Client: The target is guanylate kinase from Bacillota: MKNKGLLIVLSGPSGVGKGTICEKLVGARDDISVSVSVTTRKPRVIDKEGVTYFFRSRSEFEEMIKANKFLEWAEYSGNYYGTPVELIDEKLERGEDVILEIEVQGALKVLGKRKDALSVFVAPPDEEALYARLRNRGTETEEQIEKRIKAAEEELKHKNKYDYIVVNDVLEDAVVEIERIIKNEKEKDAK

The starting nanobody, numbered sequentially, is: QVQLVESGGGLVQPGGSLRLSCAASGFTFSNNAMTWVRQAPGKGPEWIAVIGPDGGTDRTDSTKGRFTISRDNAKNTLYLQMTSLKPEDTALYYCAKIYLPRDEILYRGPGTQVTVSS

A model of the two together, with the target as the first chain:
Amino acid sequence: MKNKGLLIVLSGPSGVGKGTICEKLVGARDDISVSVSVTTRKPRVIDKEGVTYFFRSRSEFEEMIKANKFLEWAEYSGNYYGTPVELIDEKLERGEDVILEIEVQGALKVLGKRKDALSVFVAPPDEEALYARLRNRGTETEEQIEKRIKAAEEELKHKNKYDYIVVNDVLEDAVVEIERIIKNEKEKDAK
Amino acid sequence: QVQLVESGGGLVQPGGSLRLSCAASGFTFSNNAMTWVRQAPGKGPEWIAVIGPDGGTDRTDSTKGRFTISRDNAKNTLYLQMTSLKPEDTALYYCAKIYLPRDEILYRGPGTQVTVSS
Repeated sequence: MKNKGLLIVLSGPSGVGKGTICEKLVGARDDISVSVSVTTRKPRVIDKEGVTYFFRSRSEFEEMIKANKFLEWAEYSGNYYGTPVELIDEKLERGEDVILEIEVQGALKVLGKRKDALSVFVAPPDEEALYARLRNRGTETEEQIEKRIKAAEEELKHKNKYDYIVVNDVLEDAVVEIERIIKNEKEKDAK
Repeated sequence: QVQLVESGGGLVQPGGSLRLSCAASGFTFSNNAMTWVRQAPGKGPEWIAVIGPDGGTDRTDSTKGRFTISRDNAKNTLYLQMTSLKPEDTALYYCAKIYLPRDEILYRGPGTQVTVSS
């Protein structure tokens, strides 16, 4: 019988490279994927149902809330976003690992509900250098820069709440370390 | 490994046309959104256009409809058709794989130079 897949919560500040890390992780295996969220925003012509998001009406989303169909959900700019639990659990039951690449607030909600979750925080090698880089890009308004710095500060406040902190200095090394963490945690669960 | 390699740039006179190509490998091209970005000397990056997995497109108003993004999934190739080129279009043009939920560039190519001058 196959062992159950691992639920992986991955967080880190904007600009740290977590999206590229996720891409390399899922590109190396056929039995791991990134969760696709549900949203109430209208699809753009560039979107694809089940690939970019699952698109639902506001009333459908609210019914899913009442039915406890989300691991976590939030409202941003008048639209709901949520992590659907049923599809994730189906993948885990068939031995597929699932990555939740979500904001810290959503991640903390998931970690409070799912004791089976493995959490990894991707950190910059130098937090002060990350802040300085975000301030000094030169292509954004002061307001845009301030929002990005505040978001990064908020993300970094919570890094010690994660099971592992992985520093992304050399991308390939960070990916190898995360792969090792996942492998070791799956071996513990296989007992 | 993901590779994106742009081509088709060069020197062109004002009013001219160019078609940029981006050869993609190392990922399932047809399942991924792709974008073109340019960077002129001394300026920040400027988004040009994006194309979704199913061929839907969006583009910046700043080029006033002169540039058209397209893709050929059978050839794993992204295109940018540029027309009525102006000196202000002079820039390094690069393609990128983009994650639409966060509008995050995951990978980019080294770019191809477009220079519009007489």

Consultant: All structures and binding changes here are computed predictions, unconfirmed by measurement.

Client: What happens with G to A at position 56 and T to F at position 57 of the binder?

Consultant: The modelled interface improves, and this variant becomes the parent. Both CDR2 positions only graze target V45 and I46, before and after, but the binder shifts. Its D58 gains packing against target R44 and a hydrogen bond to the V45 backbone, while binder G42 bonds backbone to backbone with target T139. Binder P101 loses its packing against target Y53, and binder L106 its hydrogen bond to target T20. The benefit may come from repositioning; neither replacement can be credited alone.

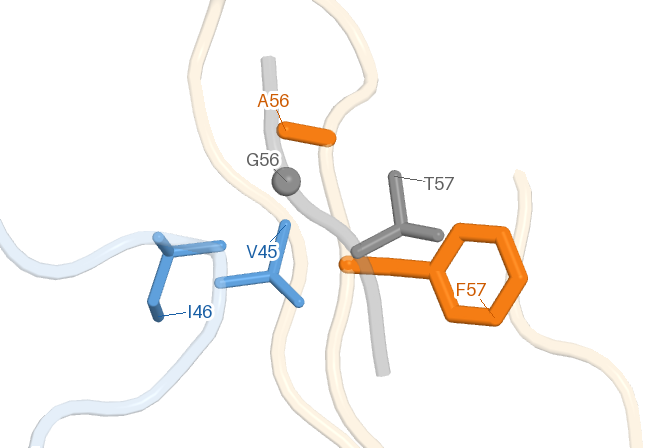
G to A at position 56 and T to F at position 57 beside target V45 and I46, with old side chains gray, new ones orange and target residues blue. In every panel, a dashed line is a polar contact in that particular model; the text goes by what most predictions agree on, which may be fewer bonds.

Client: What about N to P at position 32?

Consultant: Predicted binding is essentially unchanged, so the parent stays. This CDR1 asparagine just brushes target E23, and proline makes no lasting contact, suggesting there is little to lose.

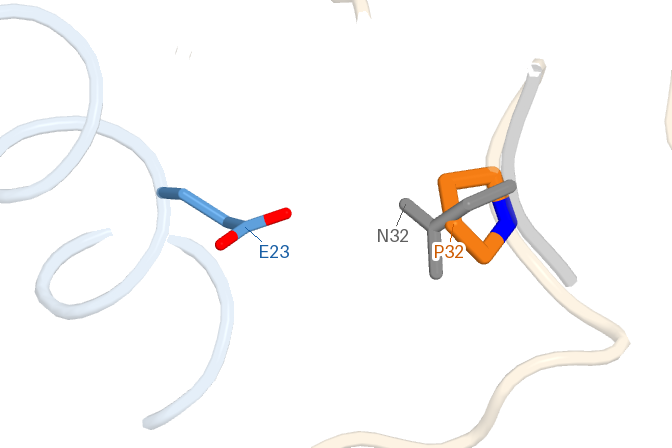
N to P at position 32, with target E23.

Client: And F to S at position 57 with D to G at position 58?

Consultant: The modelled interaction gets much weaker. The parent's D58 lies against target R44 and V45 and hydrogen-bonds to the backbone of V45 and I46. Glycine has no side chain to do this, and serine removes the neighboring ring. Either loss could matter, but the variant cannot be placed reliably.

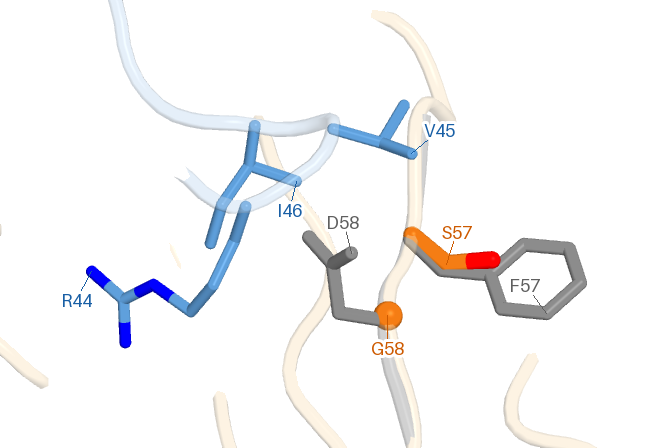
F to S at position 57 and D to G at position 58, overlaid on the parent's pose beside target R44, V45 and I46.

Client: How does D to L at position 58 fare?

Consultant: It is predicted to boost binding and is carried forward. Leucine gives up aspartate's hydrogen bonds but packs against target I46 as well as R44 and V45, plausibly suiting this partly hydrophobic loop. As the binder shifts, its L100 backbone bonds to target R44, its P101 again meets target Y53, and its L106 regains the bond to target T20. Framework contacts with target T139 disappear, as does a salt bridge between binder D103 and target R41.

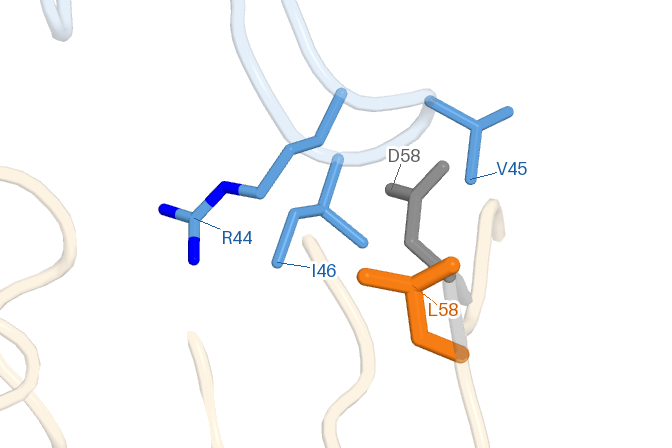
D to L at position 58, with target R44, V45 and I46.

Client: What of Y to N at position 99 with L to W at position 106?

Consultant: This CDR3 pair is computed to be highly unfavorable. The parent's Y99 skims target V34 and E101, while its L106 rests against target helix residues G19 and E23. Tryptophan may be too bulky there, but no dependable structure emerges, and losing tyrosine could also contribute.

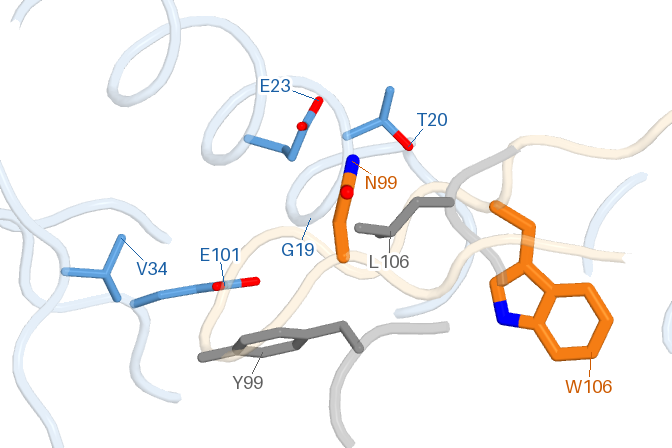
Y to N at position 99 and L to W at position 106, overlaid on the parent's pose beside target G19, E23, V34 and E101.

Client: What does L to D at position 100 do?

Consultant: The modelled interface deteriorates sharply. Leucine in CDR3 packs against target I46 and T52, and its backbone bonds to R44. The variant has no convincing placement, probably because aspartate removes hydrophobic packing and brings a charge that is costly to bury.

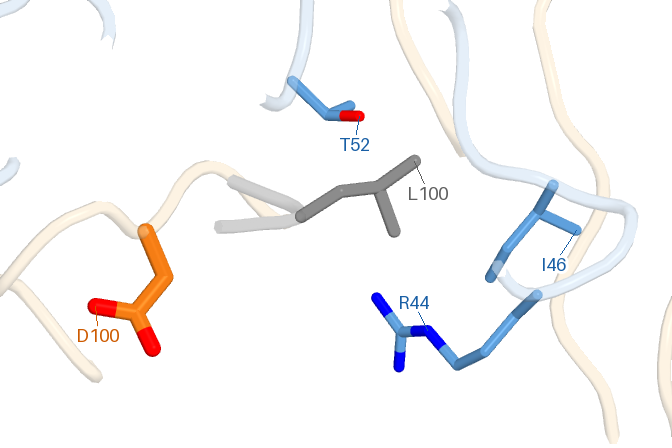
L to D at position 100, overlaid on the parent's pose beside target R44, I46 and T52.

Client: And P to M at position 101?

Consultant: Predicted binding is far weaker. Methionine keeps the backbone hydrogen bond to target Y53, but trades proline's packing against target T52 and Y53 for contact with V36. Proline's compact ring may both fit this surface and hold CDR3 in shape.

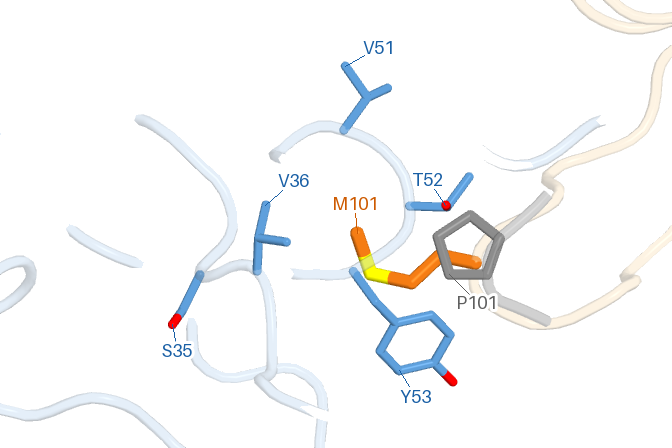
P to M at position 101, with target V36, T52 and Y53.

Client: How about A to E at position 56 with L to Y at position 58?

Consultant: Together they are predicted to diminish binding greatly. The parent's A56 sits at the edge of target V45 and I46, and its L58 nestles against those residues and R44. A charge or a larger ring might fit poorly there, though the variant's contacts remain uncertain.

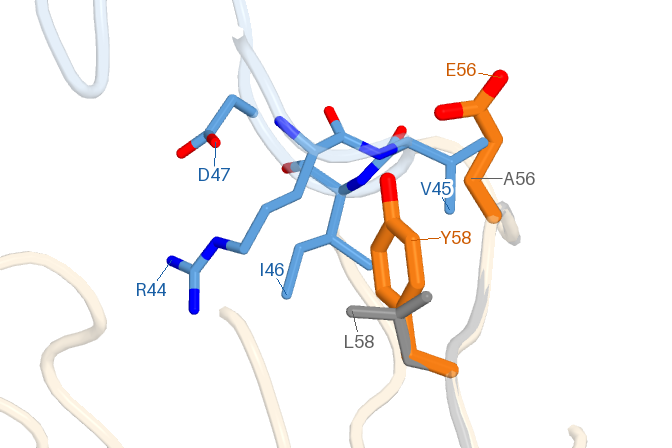
A to E at position 56 and L to Y at position 58, overlaid on the parent's pose beside target R44, V45 and I46.

Client: What comes of Y to R at position 99 with D to Q at position 103?

Consultant: The modelled interaction gets far weaker, with no trustworthy arrangement. Neutral glutamine cannot keep binder D103's salt bridge to target R44, and arginine puts a charge where tyrosine makes only light contact. The lost bridge is a plausible cause, but neither replacement is isolated.

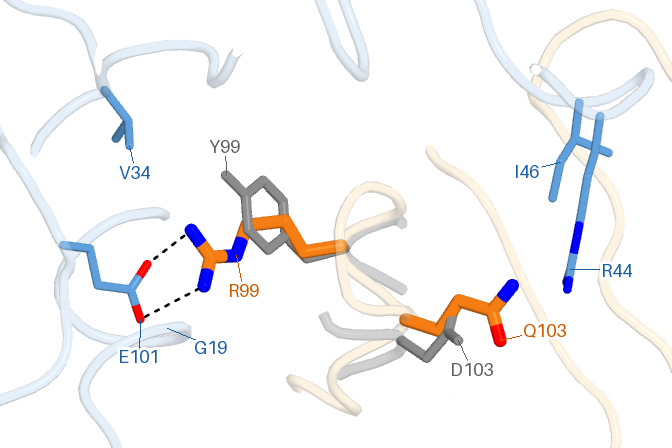
Y to R at position 99 and D to Q at position 103, with target V34, R44 and E101.

Client: And F to I at position 57?

Consultant: Predicted binding is weaker. Both side chains only brush target V45 and I46, and binder A56 even gains packing against target I46. The contacts do not explain this result.

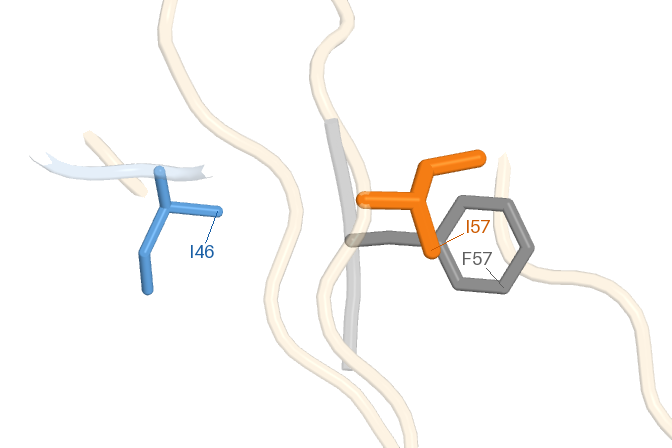
F to I at position 57, with target I46.

Client: What happens with P to R at position 101?

Consultant: It is computed to be strongly unfavorable. Arginine still touches target T52 but loses the packing and hydrogen bond with Y53, and binder L106 loses its bond to target T20. Binder Y99 gains contacts with target G19 and E101, and binder R102 a salt bridge with target E103, apparently without compensating.

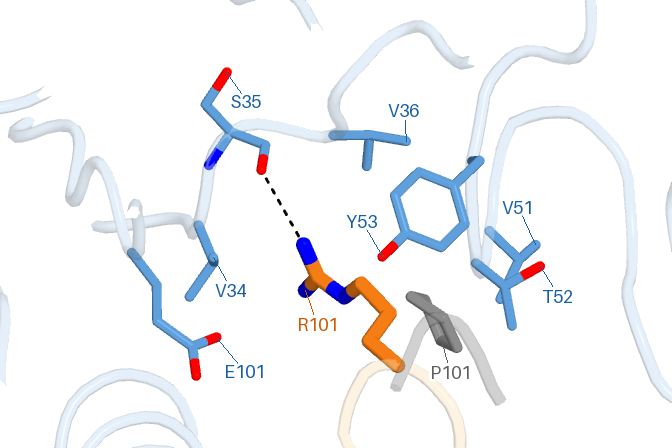
P to R at position 101, with target V36, T52, Y53 and E101.

Client: What about F to L at position 57 with E to D at position 104?

Consultant: The modelled interface deteriorates severely, leaving the binder's placement uncertain. The parent's F57 makes only glancing contact, while its E104 hydrogen-bonds to the backbone of target G19 despite the like charge of target E101 nearby. The shorter aspartate might miss that bond while keeping the repulsion. Losing the ring at position 57 may also hurt, as the isoleucine variant suggests.

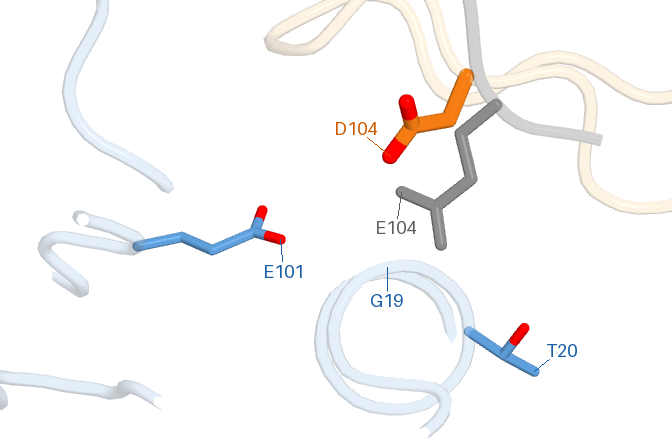
E to D at position 104, with target G19, T20 and E101.

Client: And A to S at position 56 with P to R at position 101?

Consultant: Predicted binding is much weaker. Serine packs more closely than alanine against target V45 and I46, and binder Y99 gains a hydrogen bond to target E101. Arginine keeps the backbone bond to target Y53 here but loses proline's packing. Every replacement tried for this proline forfeits packing against Y53, which suggests that contact matters.

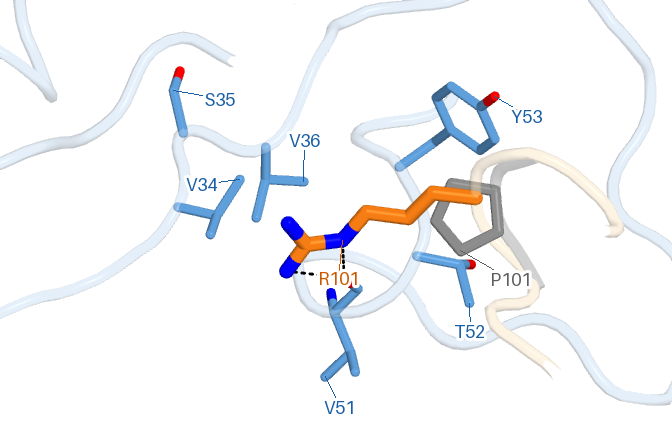
P to R at position 101, with target V36, T52 and Y53.

Client: How does L to K at position 106 fare?

Consultant: It is predicted to diminish binding sharply. Leucine covers target G19 and E23, with its backbone bonded to T20. Lysine could in principle pair with target E23, yet no reliable complex emerges, so this spot seems to prefer nonpolar packing.

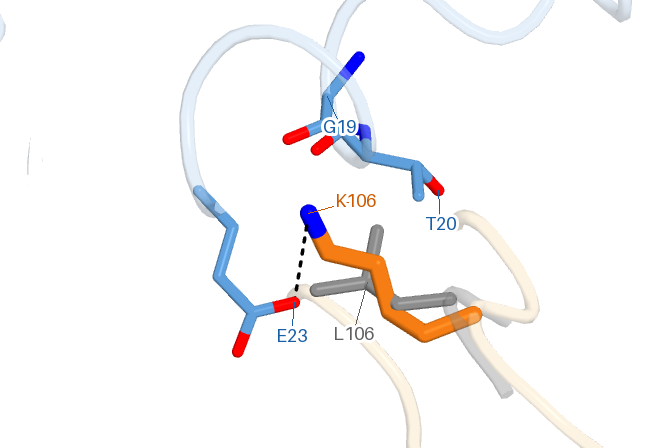
L to K at position 106, with target G19, T20 and E23.

Client: What of L to D at position 100 with R to Q at position 102?

Consultant: The modelled interaction gets much weaker, and the binder has no clear placement. The parent's R102 meets target E101 through packing, a salt bridge and a hydrogen bond to its backbone. Glutamine cannot form that bridge, but aspartate at position 100 is already very damaging alone, so the cost of losing arginine is unknown.

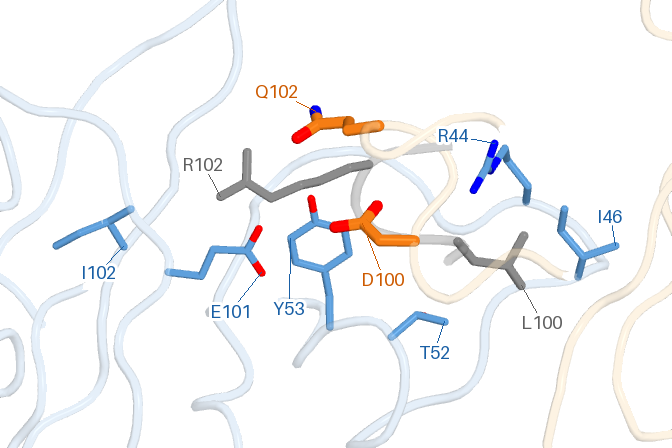
L to D at position 100 and R to Q at position 102, overlaid on the parent's pose beside target R44, I46, T52 and E101.

Client: And G to A at position 52?

Consultant: This replacement is computed to be favorable, making the variant the new parent. Glycine in CDR2 hardly reaches target I46, whereas alanine packs against it, its methyl group probably filling a small gap. Binder K97 also gains packing against target E23.

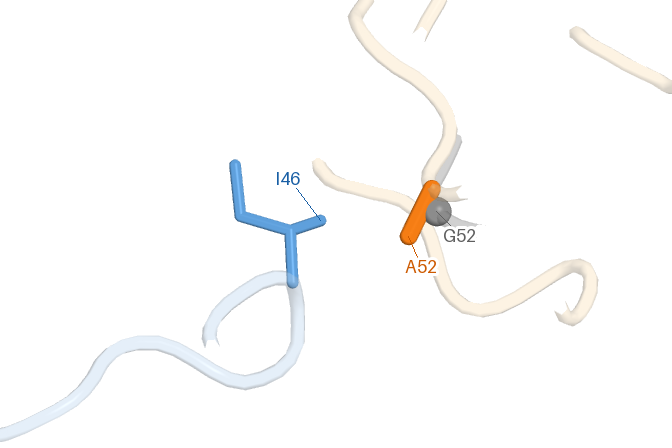
G to A at position 52, with target I46.

Client: What about A to V at position 52 with E to L at position 104?

Consultant: The modelled interface deteriorates greatly, and the variant's contacts cannot be trusted. Valine may crowd target I46 where alanine fits. Leucine removes a like charge near target E101, but also the polar group that bonds to target G19 in the previous parent. Either replacement could be responsible.

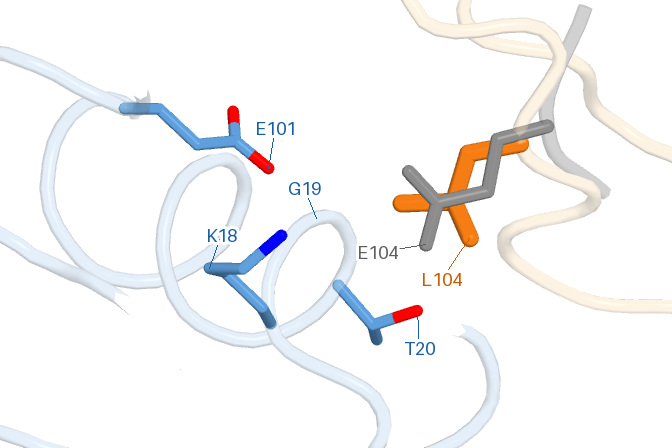
E to L at position 104, overlaid on the parent's pose beside target K18, G19, T20 and E101.

Client: Which variant is best overall?

Consultant: The one combining G to A at position 52, G to A at position 56, T to F at position 57 and D to L at position 58, all in CDR2. Its predicted binding is far stronger than the starting nanobody's, and its interface is modelled with confidence.

Its sequence is: QVQLVESGGGLVQPGGSLRLSCAASGFTFSNNAMTWVRQAPGKGPEWIAVIAPDGAFLRTDSTKGRFTISRDNAKNTLYLQMTSLKPEDTALYYCAKIYLPRDEILYRGPGTQVTVSS

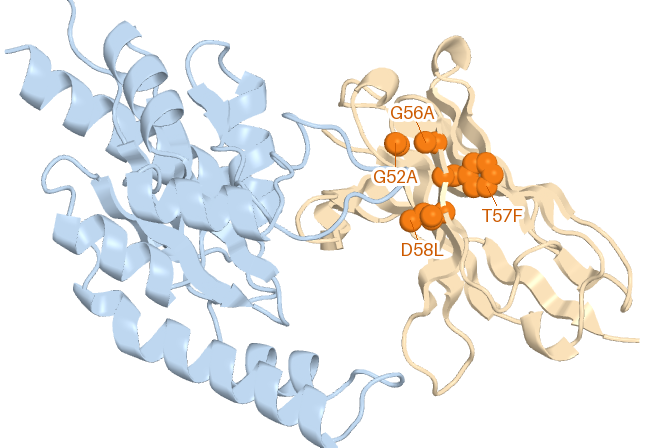
The whole final complex, with the target pale blue, the binder pale orange and side chains that differ from the start as orange spheres.

Client: What does this target want from a binder?

Consultant: The predictions favor nonpolar packing around target I46, supplied by binder V50, A52, L58 and L100. They prefer alanine to glycine at position 52, leucine to aspartate at 58 and, for unclear reasons, phenylalanine to isoleucine at 57. In CDR3, they favor proline at 101 against target T52 and Y53, and leucine at 106 against the target helix, beside binder Y107. Salt bridges complete the modelled interface, joining binder K97, R102 and D103 to target E23, E101 and R44 respectively, though no variant isolates their value.

The predictions argue against aspartate at binder position 100, lysine at 106, and methionine or arginine at 101. Bulkier residues at 52, 58 and 106 and replacements at 99 and 102 through 104 also look risky, although that evidence comes only from paired replacements.